Client: The target is glutamate decarboxylase from a Bacillota bacterium, possibly just one domain: MWKVIYIAPSIHVAKRLKELLTAEGLLVTERALGGGETVSHGPIELLVPKSEAAEAHEILNRMLCSQAMGVRPRG

The starting nanobody is: QVQLQESGGGLVQPGGSLRLSCAASGRSISDDYASWFRQAPGKEREFVAVANWGFGIIFYADSVQGRFTVSRDDAKNTVYLQMNSLKPEDTAVYYCAILDIRDDSDDHYYWGQGTQVTVSA

Here is the predicted structure of the unmutated complex.
């Protein structure tokens, strides 16, 4: 079972995050937001197996929160 | 689970503004992705906007960038879509969607019923 763990604004950002998560040992796949096929202009869902979702969220929070916490707070 | 109630649609002239609301009940949606889609007659549903304020992520379809703004009121558990400088091409049924990304839930979207926006002279 696959879970969406993040929505990237573009394919470029999605590929970057997929590379980082894969380097952490996660199995990651991509899908157009909402299940449709709008590959060139739409946001991209990142998915992992359900068993990896908790770890994926921790890693993502660390990566994105580090940008906010190390430079500025989240939100 | 989560129920979504959209409101704020209507008939407006080109150049006008509307604010759509998506009120959620059942649980807080502050950690979820909130998104807006729209569907015009005879067309496929298209992405309009998506936000996750926890990640600091807010982005828009190219066709609405600079004219539409998503925002929220956590106390009211409500997400908004402010639509400015409306064009006839914006005519569609607008749908609010919440993507539940929690570890212990099924991966699926919750959808509102849709609210009609009509932009015509």
């Amino acid at each position: 079972m696959w879970k969406v763990i993040y929505i990237a604004p573009s394919i470029h950002v999605a590929k970057r995050l997929k590379e980082l998560l894969t380097a952490e040992g996660l199995l990651v796949t991509e899908r157009a937001l909402g299940g449709g096929e709008t590959v060139s202009h739409g946001p991209i869902e990142l998915l992992v197996p359900k068993s990896e979702a908790a770890e994926a969220h921790e890693i993502l929070n660390r990566m994105l929160c580090s940008q906010a916490m190390g430079v500025r707070p989240r939100g | 689970q989560v129920q979504l109630q959209e409101s704020g649609g209507g008939l407006v002239q080109p150049g006008g503004s509307l604010r759509l609301s998506c009120a959620a009940s059942g649980r807080s949606i502050s950690d979820d992705y909130a998104s807006w889609f729209r569907q015009a007659p005879g067309k496929e549903r298209e992405f309009v906007a998506v936000a996750n304020w926890g990640f600091g992520i807010i982005f828009y379809a190219d066709s609405v960038q600079g004219r539409f703004t998503v925002s929220r009121d956590d106390a009211k558990n409500t997400v908004y879509l402010q639509m400015n400088s409306l064009k006839p091409e914006d005519t569609a049924v607008y749908y609010c969607a919440i993507l539940d990304i929690r570890d212990d839930s099924d991966d699926h979207y919750y959808w509102g019923q849709g609210t009609q926006v009509t932009v015509s002279a």

Consultant: All structures and binding effects here are computed, not measured.

Client: Numbering along each chain, what do the binder replacements tyrosine 33 to leucine in CDR1 and isoleucine 57 to leucine in CDR2 do?

Consultant: The predicted effect is about neutral, so the template, our best design so far, remains the starting nanobody. Leu33 still packs against target Ile7 but loses the tyrosine's hydrogen bond to that backbone and its contact with target Tyr6. Leu57 meets that same Tyr6, as isoleucine does.

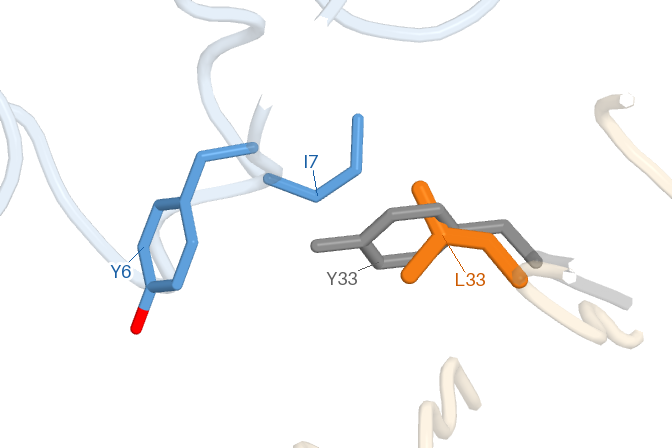
Binder tyrosine 33 to leucine near target Tyr6 and Ile7, with the old side chain gray, the new orange and target residues blue. Each close-up shows one of several predicted models, with close polar atoms joined by dashes; the discussion ignores those that don't recur across predictions.

Client: What about phenylalanine 55 to alanine and phenylalanine 59 to tyrosine, both in CDR2?

Consultant: The modelled interaction gets stronger, and this becomes the template. Ala55 gives up packing against target Tyr6 and Leu64. Tyr59 keeps target Ala8, Pro9 and Pro43, and adds packing and a backbone hydrogen bond at target Ile7. Either replacement could be responsible.

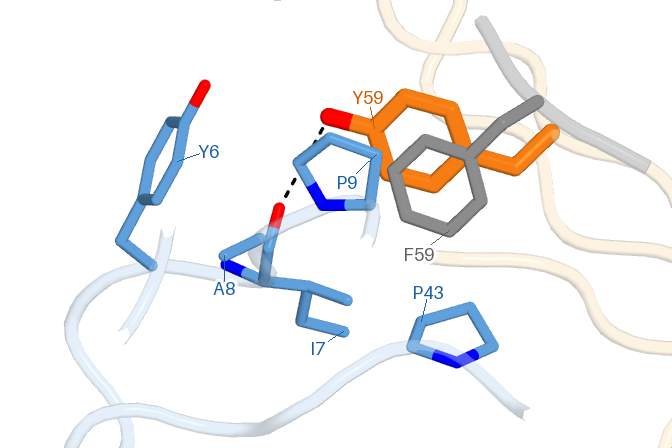
Binder phenylalanine 59 to tyrosine, with target Ile7, Ala8, Pro9 and Pro43.

Client: And tyrosine 59 to phenylalanine, with aspartate 104 to glutamate and aspartate 106 to serine in CDR3?

Consultant: That is a predicted loss. Without the hydroxyl, Phe59 loses the hydrogen bond and packs only against target Pro9. Ser106 loosens the contact with target Met1, while Glu104 stays peripheral.

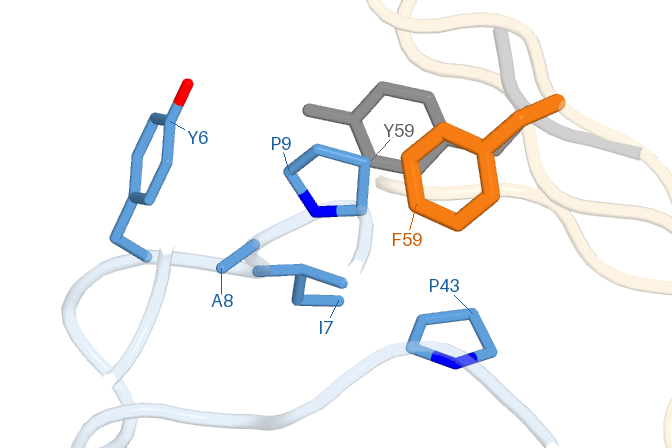
Binder tyrosine 59 to phenylalanine, with target Ile7, Pro9 and Pro43.

Client: Aspartate 104 to serine alone?

Consultant: The calculation shows essentially no change, and the template stays. Aspartate only grazes target Lys50; Ser104 forms a backbone hydrogen bond with it, to no evident benefit.

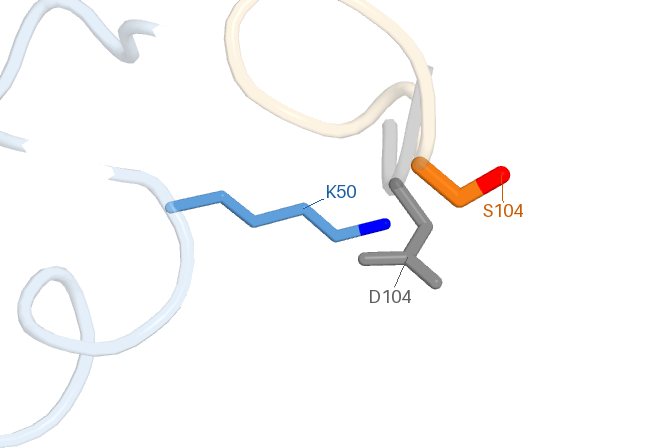
Binder aspartate 104 to serine beside target Lys50.

Client: How about tyrosine 59 to phenylalanine, with isoleucine 101 to asparagine and aspartate 103 to glutamate in CDR3?

Consultant: The calculation favors this set, making it the template. Where isoleucine only brushes target Lys3 and Val4, Asn101 hydrogen-bonds with both, so a polar residue may suit this strand's exposed backbone. Glu103 stays marginal, but binder Asp106 gains a salt bridge to target Lys50. Phe59 rests against target Ile7 and Pro9; its missing hydroxyl is apparently affordable here.

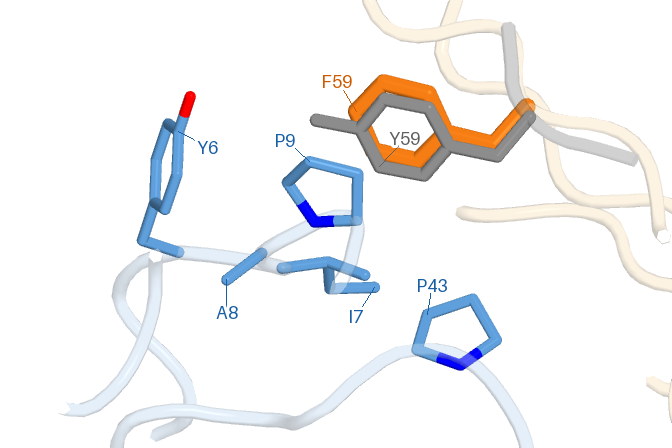
Binder tyrosine 59 to phenylalanine beside target Ile7 and Pro9.

Client: Arginine 102 to glutamine and aspartate 106 to asparagine, both in CDR3?

Consultant: The modelled interaction gets much weaker. Gln102 keeps the backbone hydrogen bond with target Lys3, but neutral Asn106 cannot form the salt bridge. Binder Asn101 and Ser105 also lose hydrogen bonds to target Val4 and Lys3, respectively, suggesting a wider disturbance of the loop.

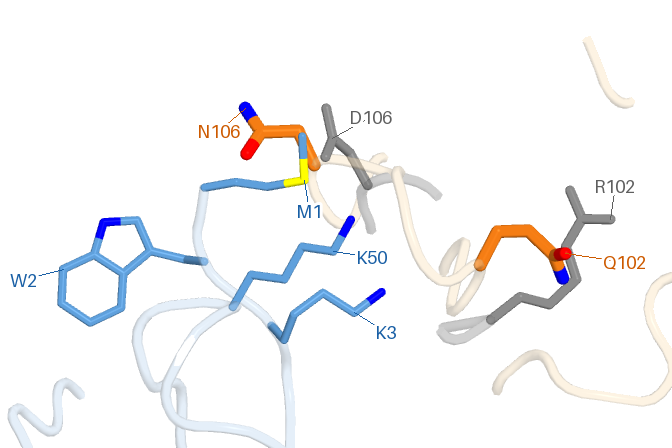
Binder arginine 102 to glutamine and aspartate 106 to asparagine, with target Met1, Lys3 and Lys50.

Client: Tyrosine 33 to leucine, plus serine 105 to phenylalanine and tyrosine 109 to threonine in CDR3?

Consultant: These are strongly disfavored by the calculation, which finds no reliable binding arrangement. In the template, Ser105 has a backbone hydrogen bond with target Lys3. Tyr109 lies against target Gly34, Gly35 and Glu45, hydrogen-bonding to Gly34 and Glu45, a reach threonine probably lacks.

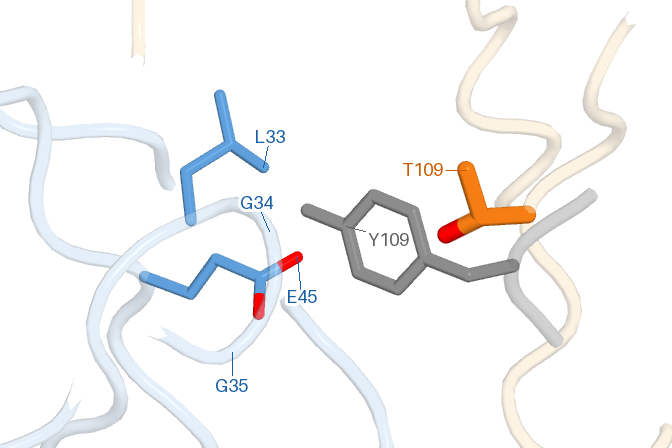
Binder tyrosine 109 to threonine, with target Gly34, Gly35 and Glu45.

Client: Phenylalanine 59 to isoleucine, with leucine 99 to isoleucine and glutamate 103 to aspartate in CDR3?

Consultant: A large predicted loss follows. Ile59 trades target Ile7 for Pro43. Ile99 loses leucine's packing against target Val4, perhaps because it branches nearer the backbone. Asp103 gains a backbone hydrogen bond with target Lys50, but binder Asp106 loses its salt bridge and Asn101 its bond to target Val4.

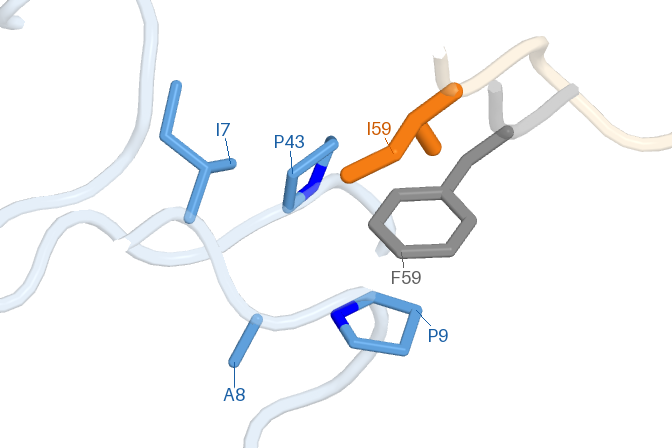
Binder phenylalanine 59 to isoleucine, with target Ile7, Pro9 and Pro43.

Client: Within CDR3, asparagine 101 to leucine, aspartate 104 to proline and aspartate 107 to glutamate?

Consultant: The predicted effect is strongly negative, with no trustworthy placement of the binder. The template's Asp107 forms a salt bridge with target Lys3 and, like Asn101, hydrogen-bonds to the target's Val4 backbone. Glutamate may be too long, leucine's side chain cannot hydrogen-bond, and proline restricts the loop; any could contribute.

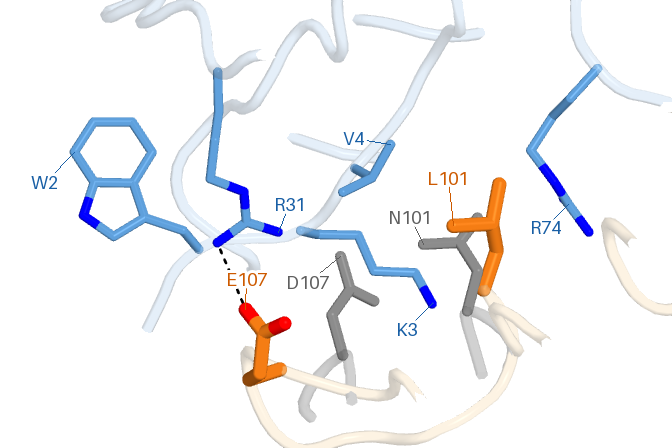
Binder asparagine 101 to leucine and aspartate 107 to glutamate, near target Lys3 and Val4.

Client: Asparagine 101 to aspartate and aspartate 106 to glutamate?

Consultant: The calculation strongly disfavors the pair. Asp101 loses the hydrogen bonds with target Lys3 and Val4, plausibly because its side chain, unlike asparagine's, cannot donate one. Glu106 keeps target Met1 but not the bridge to Lys50.

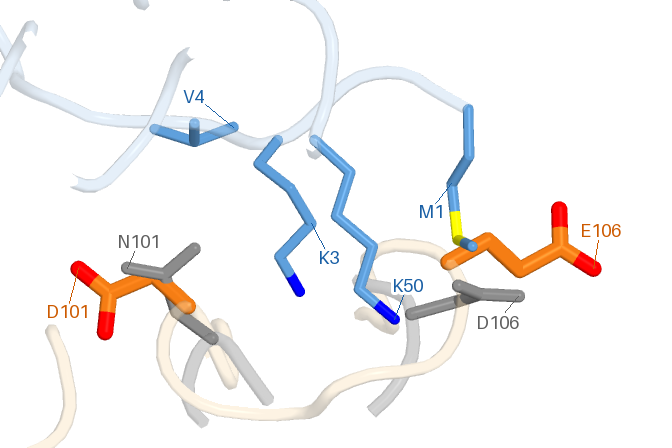
Binder asparagine 101 to aspartate and aspartate 106 to glutamate, with target Met1, Lys3, Val4 and Lys50.

Client: Serine 35 to glutamate in CDR1, with aspartate 106 to glutamate?

Consultant: This gives a predicted gain and a new template. Glu35 packs against target Leu33, which serine scarcely reaches. That may outweigh both the like charge of nearby target Glu45 and the salt bridge Glu106 again gives up, though the contacts don't fully explain the gain.

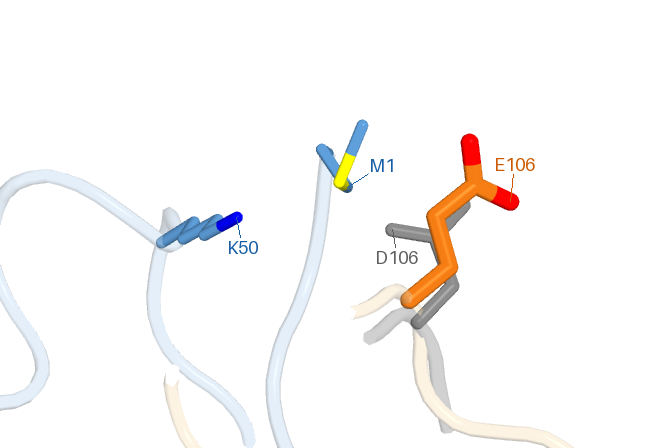
Binder aspartate 106 to glutamate, with target Met1 and Lys50.

Client: Tyrosine 109 to threonine by itself?

Consultant: The modelled interaction becomes far weaker. Thr109 holds no stable contact with the target, and the binder shifts position. This isolates the tyrosine's importance: its ring probably suits the flat surface at target Gly34 and Gly35, while its hydroxyl can reach target Glu45.

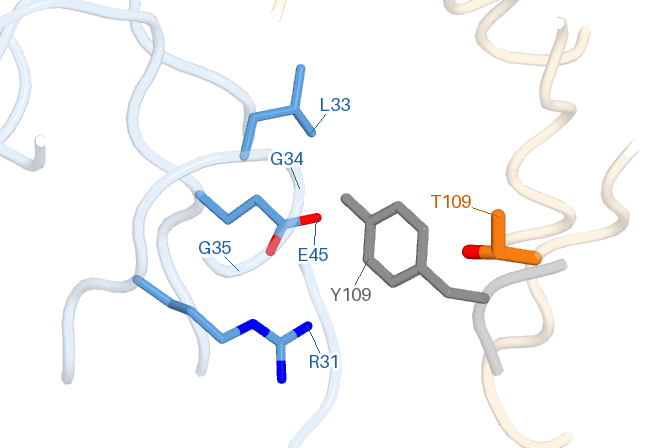
Binder tyrosine 109 to threonine beside target Gly34, Gly35 and Glu45.

Client: Phenylalanine 59 to methionine?

Consultant: The predicted effect is positive, and the template takes it up. Met59 keeps target Ile7 and Pro9 and adds Pro43. A flexible nonpolar chain may fit this patch better than phenylalanine's rigid ring.

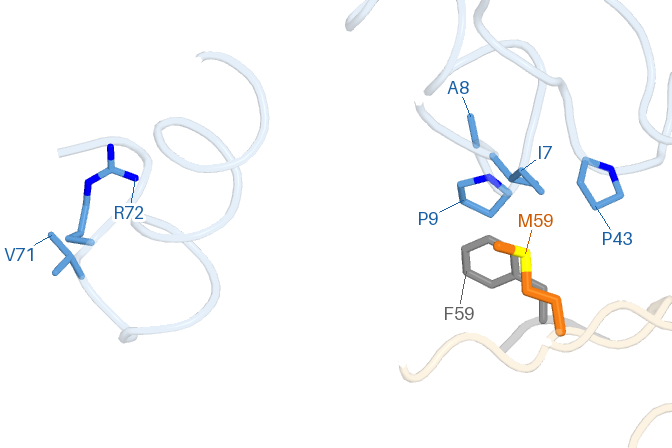
Binder phenylalanine 59 to methionine, with target Ile7, Pro9 and Pro43.

Client: Glutamate 35 to serine and methionine 59 to phenylalanine?

Consultant: The predicted loss is large. Ser35 falls away from target Leu33, and Phe59 retains only target Pro9. Binder Glu106 remains, which suggests that its earlier gain depends on Glu35.

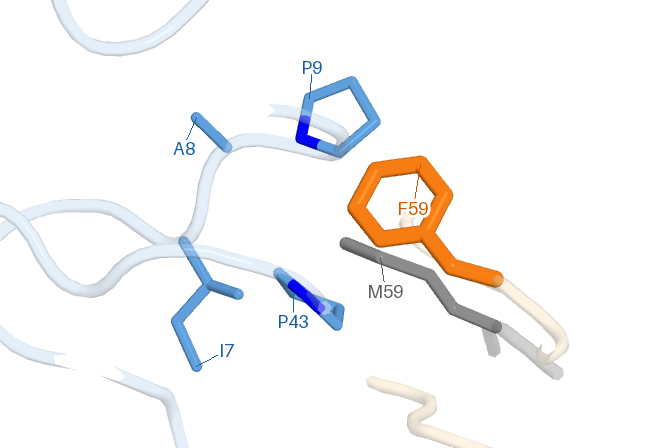
Binder methionine 59 to phenylalanine, with target Ile7, Pro9 and Pro43.

Client: Aspartate 104 to serine on this template?

Consultant: Here the calculation strongly disfavors it. Both residues merely graze target Lys50, but binder Asn101 loses its backbone hydrogen bond with target Lys3. Since the same replacement is neutral on an earlier template with Ile101, Asp104 may support the present loop's shape indirectly.

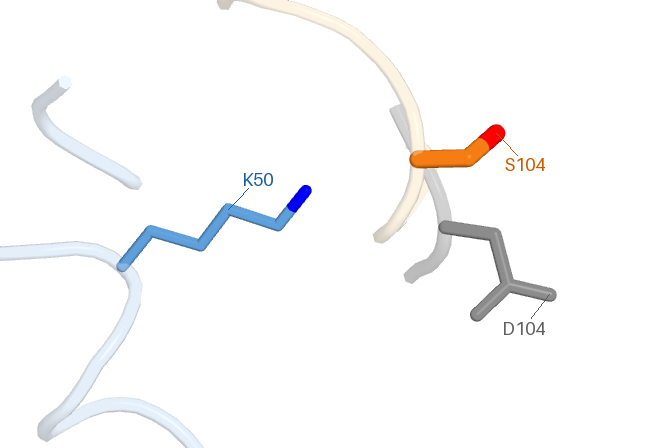
Binder aspartate 104 to serine near target Lys50.

Client: Methionine 59 to leucine and aspartate 107 to phenylalanine?

Consultant: The predicted effect is sharply negative, and no dependable complex emerges. Phenylalanine cannot reproduce aspartate's salt bridge to target Lys3 or its hydrogen bond to target Val4, though Leu59 may share the blame.

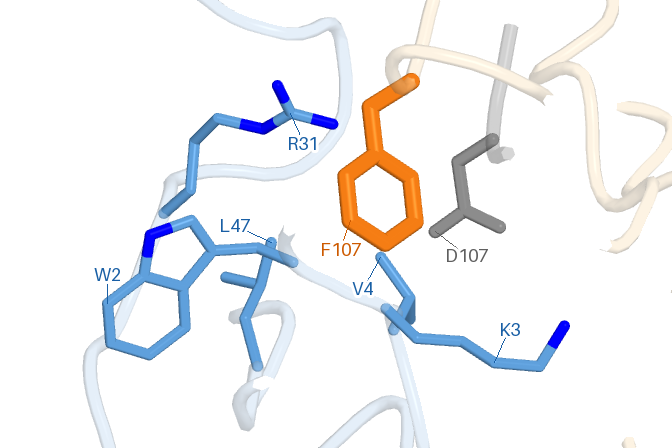
Binder aspartate 107 to phenylalanine, with target Lys3 and Val4.

Client: Glutamate 35 to glycine, glutamate 106 to glycine and aspartate 107 to tyrosine?

Consultant: The modelled interaction weakens greatly. The glycines give up packing against target Leu33 and Met1. Tyr107 packs against target Val4, Arg31 and Leu47 and hydrogen-bonds to Arg31 and Glu45, but loses the Lys3 salt bridge. The new contacts apparently do not compensate.

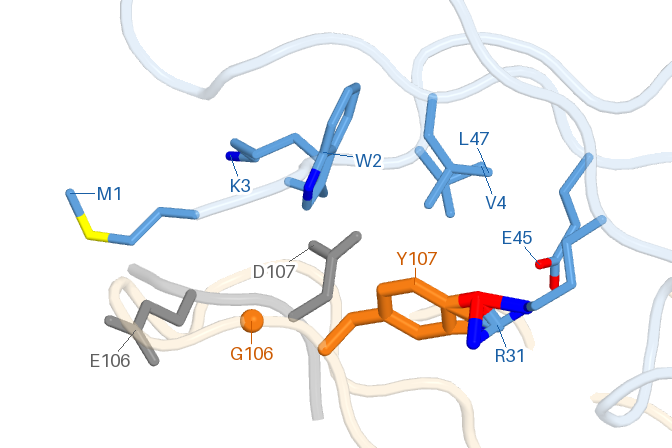
Binder glutamate 106 to glycine and aspartate 107 to tyrosine, with target Met1, Lys3, Val4, Arg31 and Glu45.

Client: Which design is best overall?

Consultant: The template carrying Glu35, Ala55, Met59, Asn101, Glu103 and Glu106, a large predicted gain over the start with a confidently modelled interface: QVQLQESGGGLVQPGGSLRLSCAASGRSISDDYAEWFRQAPGKEREFVAVANWGAGIIMYADSVQGRFTVSRDDAKNTVYLQMNSLKPEDTAVYYCAILDNREDSEDHYYWGQGTQVTVSA

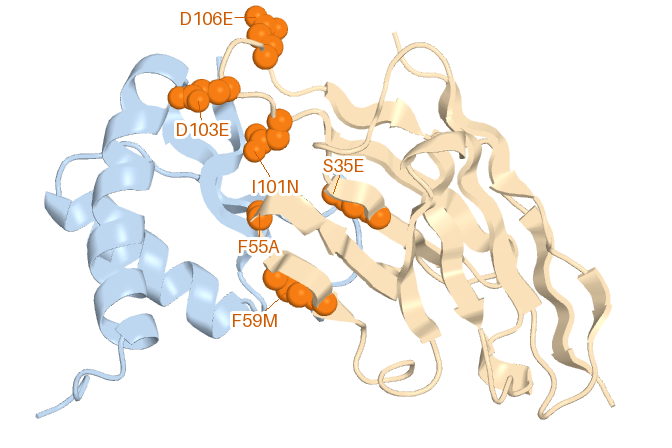
The final complex, target pale blue and binder pale orange, with side chains that differ from the start as orange spheres.

Client: What does this target want from a binder?

Consultant: The predictions favor a polar CDR3 along target Lys3 and Val4, with Asn101 hydrogen-bonding, Asp107 supplying negative charge, and Arg102 and Ser105 making backbone bonds. Binder Leu99 packs against target Val4, and Glu106 against target Met1. Binder Tyr109, with its ring and hydroxyl, covers the target's glycine loop and Glu45.

Elsewhere they favor packing: flexible Met59 against target Ile7, Pro9 and Pro43, and Glu35 joining binder Phe37, Phe47 and Val50 around target Leu33.

They disfavor threonine at binder position 109 and, in this loop, serine at 104. Aromatics at 107 and leucine or aspartate at 101 also look best avoided, though those appear only alongside other replacements.